Client: My target is a DUF3617 family protein from Methylobacteriaceae, possibly a single domain of it. The site is mostly helical, with some strand and loop residues.

The target sequence is MLSSHGYSATITSLTGADTNSASMTGRVTREDAKEECERNSSNGEGLKPKALRACVEGTMKVEVGKSYGATADCAARSINASFGGRFMVQSDGAGSVRILDSKRQDLGGSTASGAPSIEDQFGKLCPATFERLKRKRT

My starting antibody Fv is VH: EVQLVQSGAEVKKPGASVKVSCKASGFNINSYSMHWVRQRPGQGLEWIGWINREIKITMFDPKFQGKARITVDASISTAYLELSRLRSDDTAVYYCSRLDAEYWGQGTLVTVSS VL: AVVMTQTPLSLPVTLGQPASISCKSSQSLQDGDGDTQLNWFQQRPGQSPKRLIYLASKRASGVPDRFSGSGSGTDFTLKISRVEAEDLGVYYCWQDLYPPYTFGQGTKLEIK

Predicted complex (target, then binder):
Amino acid sequence: MLSSHGYSATITSLTGADTNSASMTGRVTREDAKEECERNSSNGEGLKPKALRACVEGTMKVEVGKSYGATADCAARSINASFGGRFMVQSDGAGSVRILDSKRQDLGGSTASGAPSIEDQFGKLCPATFERLKRKRT
Amino acid sequence: EVQLVQSGAEVKKPGASVKVSCKASGFNINSYSMHWVRQRPGQGLEWIGWINREIKITMFDPKFQGKARITVDASISTAYLELSRLRSDDTAVYYCSRLDAEYWGQGTLVTVSS
Amino acid sequence: AVVMTQTPLSLPVTLGQPASISCKSSQSLQDGDGDTQLNWFQQRPGQSPKRLIYLASKRASGVPDRFSGSGSGTDFTLKISRVEAEDLGVYYCWQDLYPPYTFGQGTKLEIK
Repeated sequence: MLSSHGYSATITSLTGADTNSASMTGRVTREDAKEECERNSSNGEGLKPKALRACVEGTMKVEVGKSYGATADCAARSINASFGGRFMVQSDGAGSVRILDSKRQDLGGSTASGAPSIEDQFGKLCPATFERLKRKRT
Repeated sequence: EVQLVQSGAEVKKPGASVKVSCKASGFNINSYSMHWVRQRPGQGLEWIGWINREIKITMFDPKFQGKARITVDASISTAYLELSRLRSDDTAVYYCSRLDAEYWGQGTLVTVSS
Repeated sequence: AVVMTQTPLSLPVTLGQPASISCKSSQSLQDGDGDTQLNWFQQRPGQSPKRLIYLASKRASGVPDRFSGSGSGTDFTLKISRVEAEDLGVYYCWQDLYPPYTFGQGTKLEIK
């Protein structure tokens, strides 16, 4: 999830995975927009084909030409998230991670905090590191 | 019981390719990234590279870049190492392991000779 | 790449006596959590490697208490408190912090 609003974005490049200079870029595709439009209809009877197509077209008008990027130092467990800000990723000792902000405060797990998006971005930039962090137990 | 069972020994001529398989049982192969290690006769262990379990990105030691390919077929719980343009100094035992390095295959001897 | 240097490369031992193997890394193996990404492997003759130690000092499952690992930063030690016949073979340190992940040269433990 490279978009600051939790949109799925398709990775267009990924270099230096698990290094101290991991970097990725991505953009929202029509399929990503469709998944977002379908998710937003969960409060009602779902979108009819014409309304779904209009939602996708509207989303793509906003997203066309936009590129999202994130970087990480995997050994240090740090990430510069696609929506801005620098965060630390830490094992929680129980099969998951916690995300710390620049003041070392735990963001918690809420979508409003951005923590799920940061976790997803780190897992793509530092996949071996992330796998090891999640397997730590205390 | 966790097991990694590799394909049998191979004899190849210089310039050929080989594909070594590593079949996992006792765990979900999609839950672990896999890596490969080489041991030439009378020598130490050499890390070849690994494949990420989710997005299938590979990374290699530079000396294997362009030489090795690593893939996973999760439908048959099998990882593969493919080596191309074999030379006599590619003669070695090749091991698969999970990224945590807790379990290892039995090794596959690849012999490259004319 | 991180260079891993083992000493000695050959270690003659008397059964029942202690053994100590050194491993030195060209850079710190401490990660952002403060853990040390250093492993020790045993390879008995004709067998696959077996992990003995992870995170510099934690014994892998089923590894006897006579094996212990220590060290941090760049200097690491594997100790066998009382060598038994089944301990003969080659021992490798391995770092898994910085790709490419690299092994030491190996230390052959053999009867004096």

Consultant: Everything said here about structures and binding comes from computed predictions, not measurements. Numbering is sequential along each chain, with H: and L: marking the heavy and light chains and target residues unprefixed.

Client: The first candidate is H:D100E/L:Y101F. H:D100 has no steady contact, and L:Y101 hydrogen-bonds to R132.

Consultant: This is predicted to improve binding greatly, and becomes the running best. H:E100 grazes R135, while L:F101, lacking the hydroxyl, rests against A128. The pose shifts: H:I55 meets F130, H:I57 meets K124 and H:L99 trades A128 for R135, though H:Y32 loses its hydrogen bond to R135 and H:N52 leaves P127. The new seating may explain the gain, but neither substitution can claim it alone.

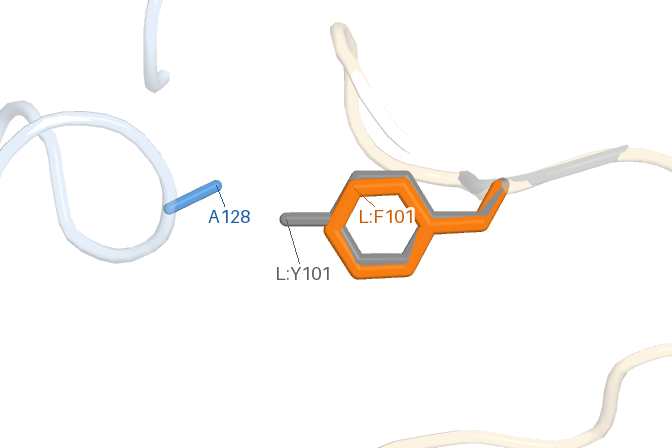
L:Y101F is shown near A128 with the old binder laid onto the new pose, the old side chain gray, the new orange and the target blue. The close-ups each come from a single predicted structure, whose polar contacts are dashed; the discussion ignores those that don't recur across predictions.

Client: What about H:L99R/L:Y98E? H:L99 in CDR-H3 lies against E131 and R135, and L:Y98 in CDR-L3 against D18 and T19.

Consultant: The pair is predicted to improve binding, so both carry forward. H:R99 forms a salt bridge with E131, which may offset its closeness to the positive R135. L:E98 keeps only D18, and H:I55 gains a backbone hydrogen bond with K124.

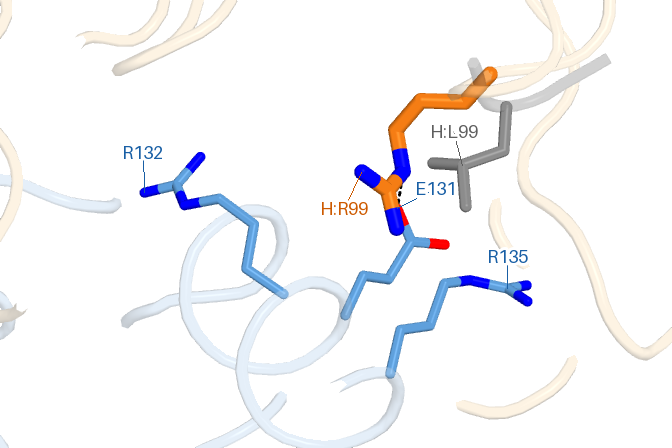
H:L99R is shown with E131, R132 and R135.

Client: And L:D31N/L:P99L? L:D31 has a salt bridge to R132, and L:P99 sits against the target's loop at A17 and D18.

Consultant: That is predicted to impair binding severely. The neutral L:N31 hardly reaches R132, L:L99 moves to P127, H:W50 loses A128 and H:M59 loses A17. Losing the charge, proline's rigidity or both could be responsible.

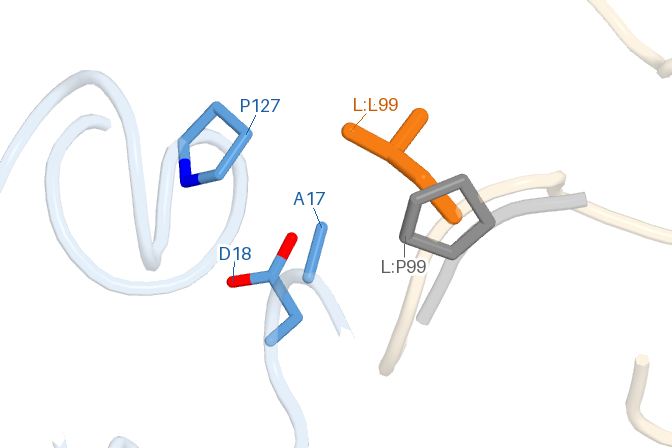
L:P99L is shown with A17, D18 and P127.

Client: How does H:E100A/L:L97A fare? H:E100 now forms a salt bridge with R135, while L:L97 only brushes D18, A128 and R132.

Consultant: It is predicted to impair binding. L:A97 keeps those faint contacts, but H:A100 cannot pair with R135, and H:R99 loses its bridge to E131. Lost charge pairing is a plausible cause.

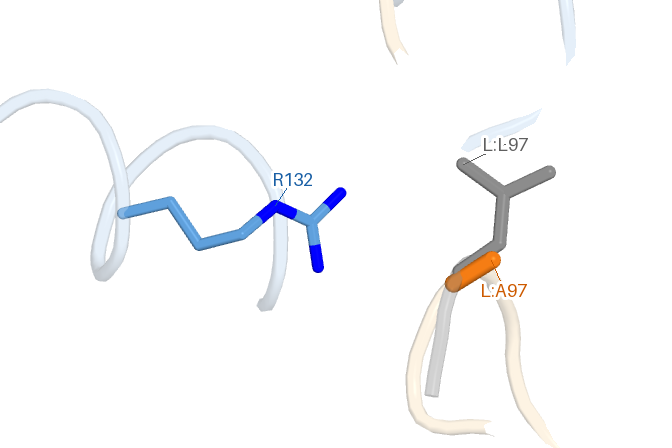
L:L97A is shown beside R132.

Client: Consider H:S33N/L:G32Y. H:S33 hydrogen-bonds to E131 through backbone and side chain, and L:G32 skims A75 and R77.

Consultant: This candidate is predicted to impair binding sharply. H:N33 loses the backbone bond. L:Y32 contacts R77, T129 and L133 and hydrogen-bonds to the L133 backbone, but L:D33 loses its bridge to R77. The added contacts apparently cannot replace the lost polar ones.

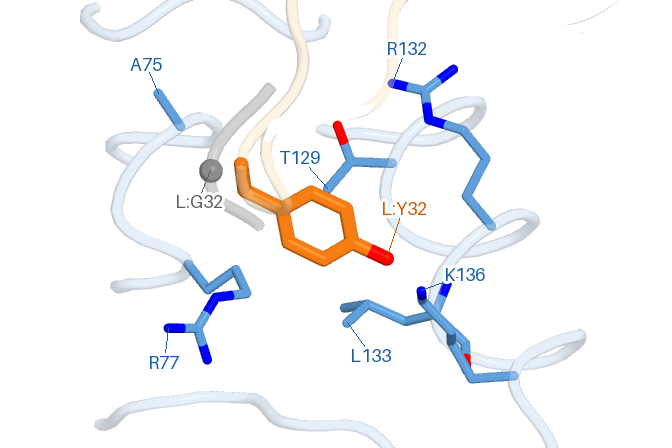
L:G32Y is shown among A75, R77, T129, R132, L133 and K136.

Client: What of H:S31D/L:F101L? H:S31 has no stable partner, and L:F101 rests on A128.

Consultant: The combination is predicted to impair binding. Neither new residue holds a contact. Leucine may be too small to reach A128 as the ring does, although the aspartate could also contribute.

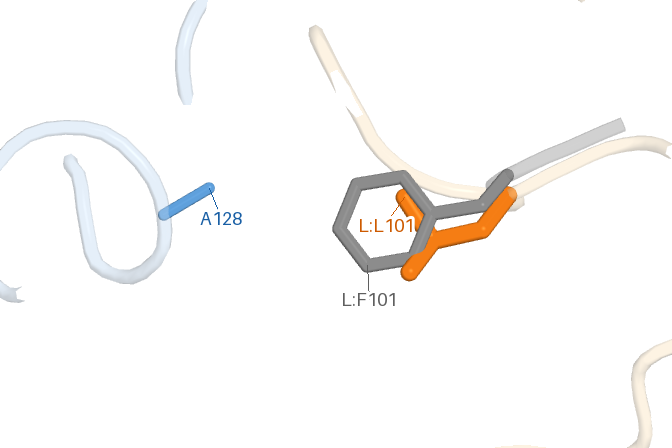
L:F101L is shown near A128.

Client: And H:S31R/L:G32I? Again the serine is unengaged, and the glycine skims A75 and R77.

Consultant: This too is predicted to impair binding. H:R31 finds no partner, L:I32 settles against A75, A76 and R77, and the bridge from H:R99 to E131 disappears. Bulk replacing this glycine may disturb pairing elsewhere, which would also fit the tyrosine result.

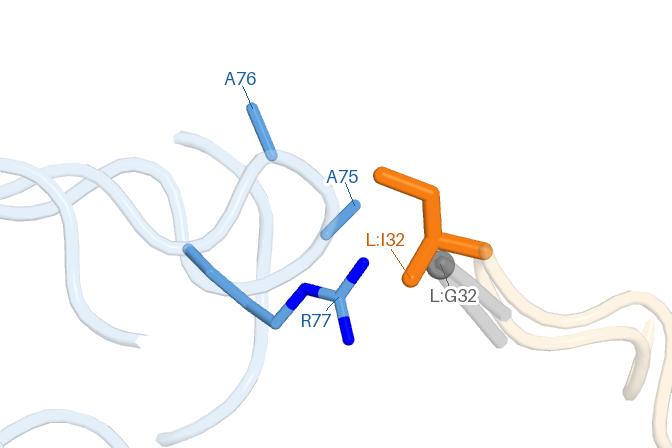
L:G32I is shown with A75, A76 and R77.

Client: Next is H:E54Y/H:E100D. These glutamates form salt bridges with K134 and R135, respectively.

Consultant: Predicted binding is about unchanged, so the running best stands. H:Y54 lies against F130, E131 and K134, while the shorter H:D100 loses steady contact. The ring's packing may compensate for the missing bridges.

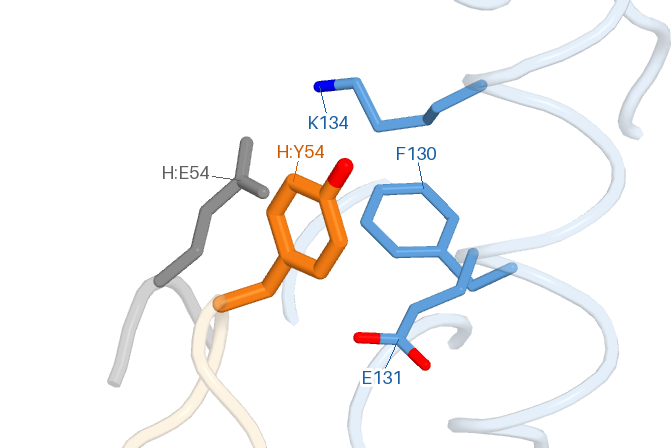
H:E54Y is shown with F130, E131 and K134.

Client: What happens with L:D33L/L:D96E? L:D33 pairs with R77 and K136, and L:D96 has a backbone hydrogen bond to R132.

Consultant: The change is predicted to impair binding. L:E96 keeps its bond, L:L33 touches R132 and L133, and L:G32 gains a backbone bond to R77. The likely cost is removing an acid from between basic residues.

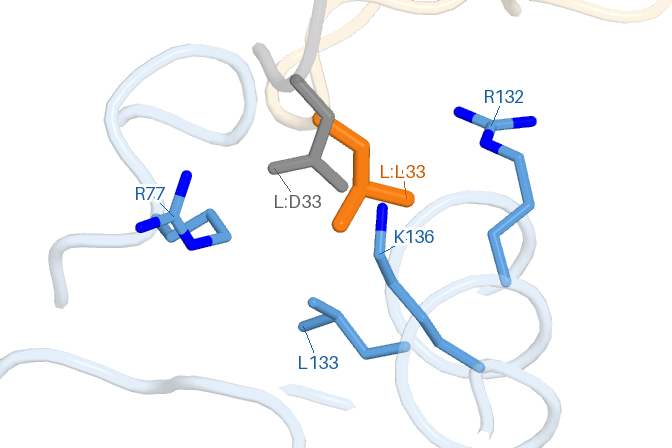
L:D33L is shown with R77, R132, L133 and K136.

Client: How about H:S33T/H:I55L? H:S33 bonds to E131; H:I55 contacts G123, P127 and F130, with a backbone bond to K124.

Consultant: Together they are predicted to impair binding. H:T33 keeps a hydrogen bond to E131 but loses the backbone one, as asparagine does, and H:L55 gives up only P127. Larger side chains may fit poorly in place of H:S33.

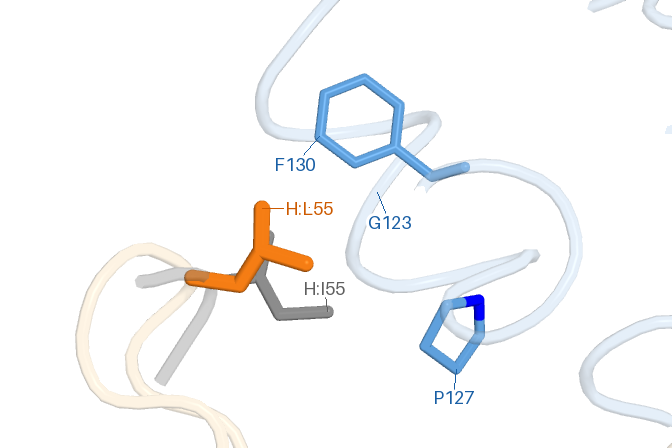
H:I55L is shown with G123, P127 and F130.

Client: And H:N52S/L:L97P? H:N52 hydrogen-bonds to E131, and L:L97 lightly touches D18, A128 and R132.

Consultant: This is predicted to impair binding greatly. No reliable pose emerges, so contacts cannot explain it. Proline might distort CDR-L3, or serine might fall short of E131.

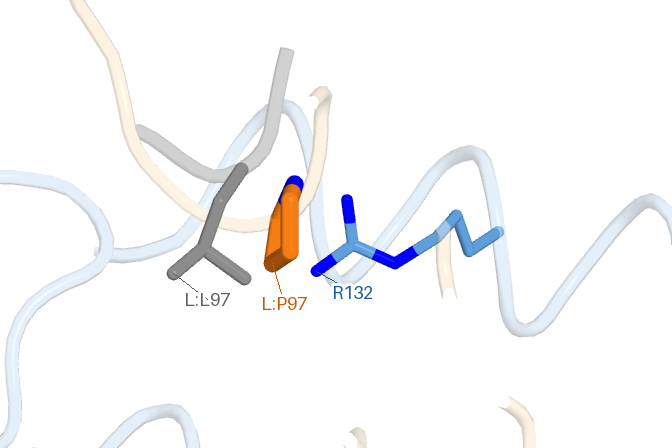
L:L97P is shown with R132.

Client: What about H:I55V/H:R99F? H:I55 touches G123, K124, P127 and F130, while H:R99 pairs with E131 close to R135.

Consultant: This candidate is predicted to improve binding and becomes the running best. H:V55 lets go of P127 but keeps the rest, and H:F99 spreads across E131, R132 and R135. A neutral ring plausibly suits the carbon stems of those side chains while avoiding repulsion, though its effect is not isolated.

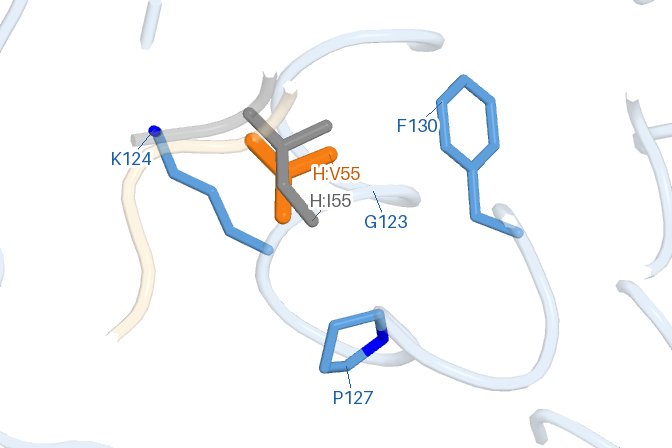
H:I55V is shown with G123, K124, P127 and F130.

Client: Then H:S31E/H:S33G? H:S31 now has a backbone hydrogen bond to R135, and H:S33 still bonds to E131.

Consultant: Predicted binding stays much the same, and neither is kept. Both backbone bonds survive, although the serine's side-chain bond to E131 goes, H:F99 leaves R135 and L:D31 loses its bridge to R132. The backbone bond to E131 may matter more than the hydroxyl.

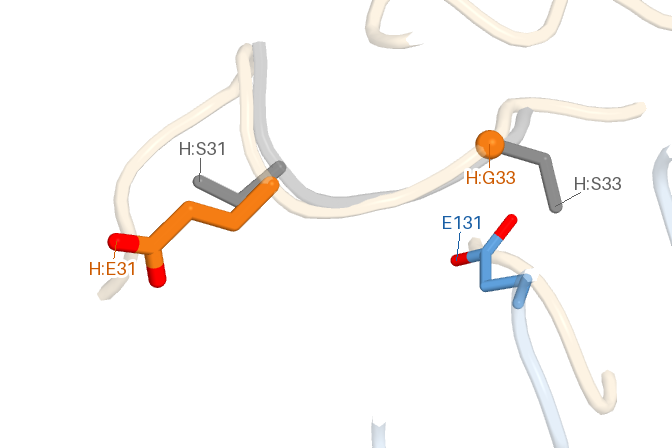
H:S31E/H:S33G is shown with E131.

Client: And H:S31E/L:Q37L? H:S31 has that backbone bond to R135, and L:Q37 leans on R132.

Consultant: Little change in binding is predicted, so the running best holds. Both contacts persist, perhaps because neither needs the original side chain, and L:D31 switches its bridge from R132 to R77.

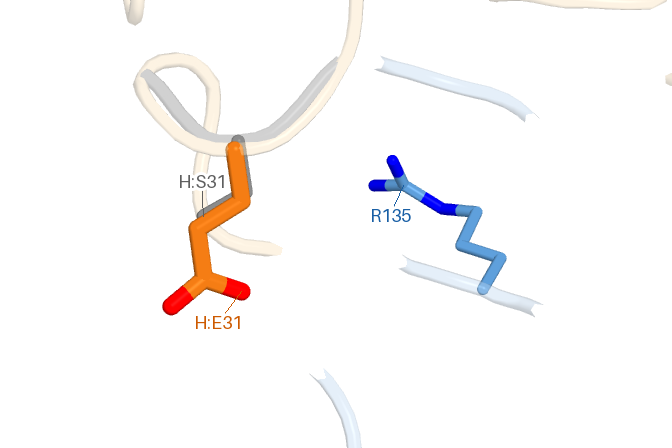
H:S31E is shown beside R135.

Client: How does H:I57E/H:F99R do? H:I57 rests on K124, and H:F99 on E131, R132 and R135.

Consultant: It is predicted to impair binding. H:E57 scarcely reaches K124, and H:R99 pairs with E131 but sits near both R132 and R135. H:S33 and H:V55 lose their backbone bonds, though H:N52 gains a bond to P127 and H:E54 meets F130. Repulsion and the lost contacts probably outweigh these gains.

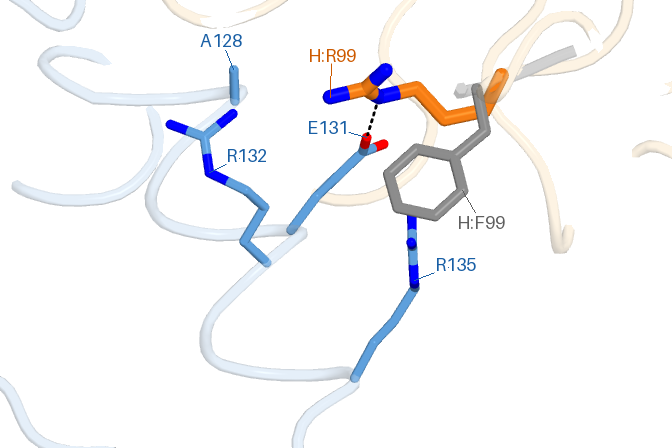
H:F99R is shown with A128, E131, R132 and R135.

Client: Which design is best overall?

Consultant: The one carrying H:I55V/H:L99F/H:D100E/L:Y98E/L:Y101F. This set is predicted to improve binding greatly over the start, with a confidently modelled interface.

Its sequence is VH: EVQLVQSGAEVKKPGASVKVSCKASGFNINSYSMHWVRQRPGQGLEWIGWINREVKITMFDPKFQGKARITVDASISTAYLELSRLRSDDTAVYYCSRFEAEYWGQGTLVTVSS VL: AVVMTQTPLSLPVTLGQPASISCKSSQSLQDGDGDTQLNWFQQRPGQSPKRLIYLASKRASGVPDRFSGSGSGTDFTLKISRVEAEDLGVYYCWQDLEPPFTFGQGTKLEIK

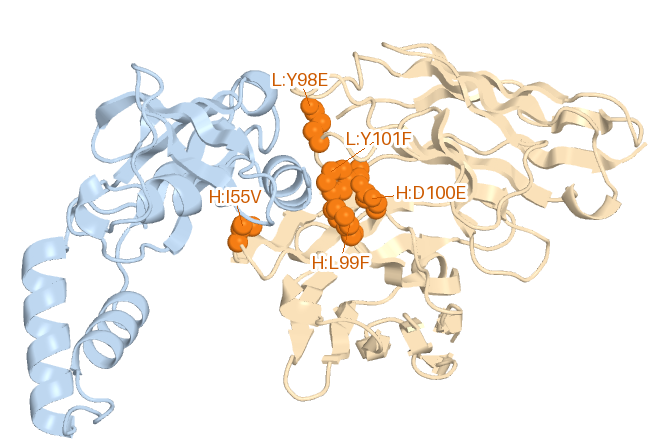
The whole final complex is shown with the target pale blue, the binder pale orange and side chains that differ from the start as orange spheres.

Client: So what does this target want?

Consultant: The predictions favor nonpolar side chains along its helical surface: phenylalanine at H:99 across E131, R132 and R135, with L:F101 and H:W50 at A128, H:V55 at F130 and H:I57 at K124. L:P99 and H:M59 cover the loop around A17. They also favor acids at L:31, L:33 and L:35 facing R77, R132 and K136, and a small residue at H:33 that preserves the backbone bond to E131.

They argue against neutralizing L:D31 or L:D33, adding bulk at L:G32 or H:S33, shrinking L:F101, and removing or adding proline in CDR-L3. Because the substitutions come in pairs, each single-position preference remains an inference.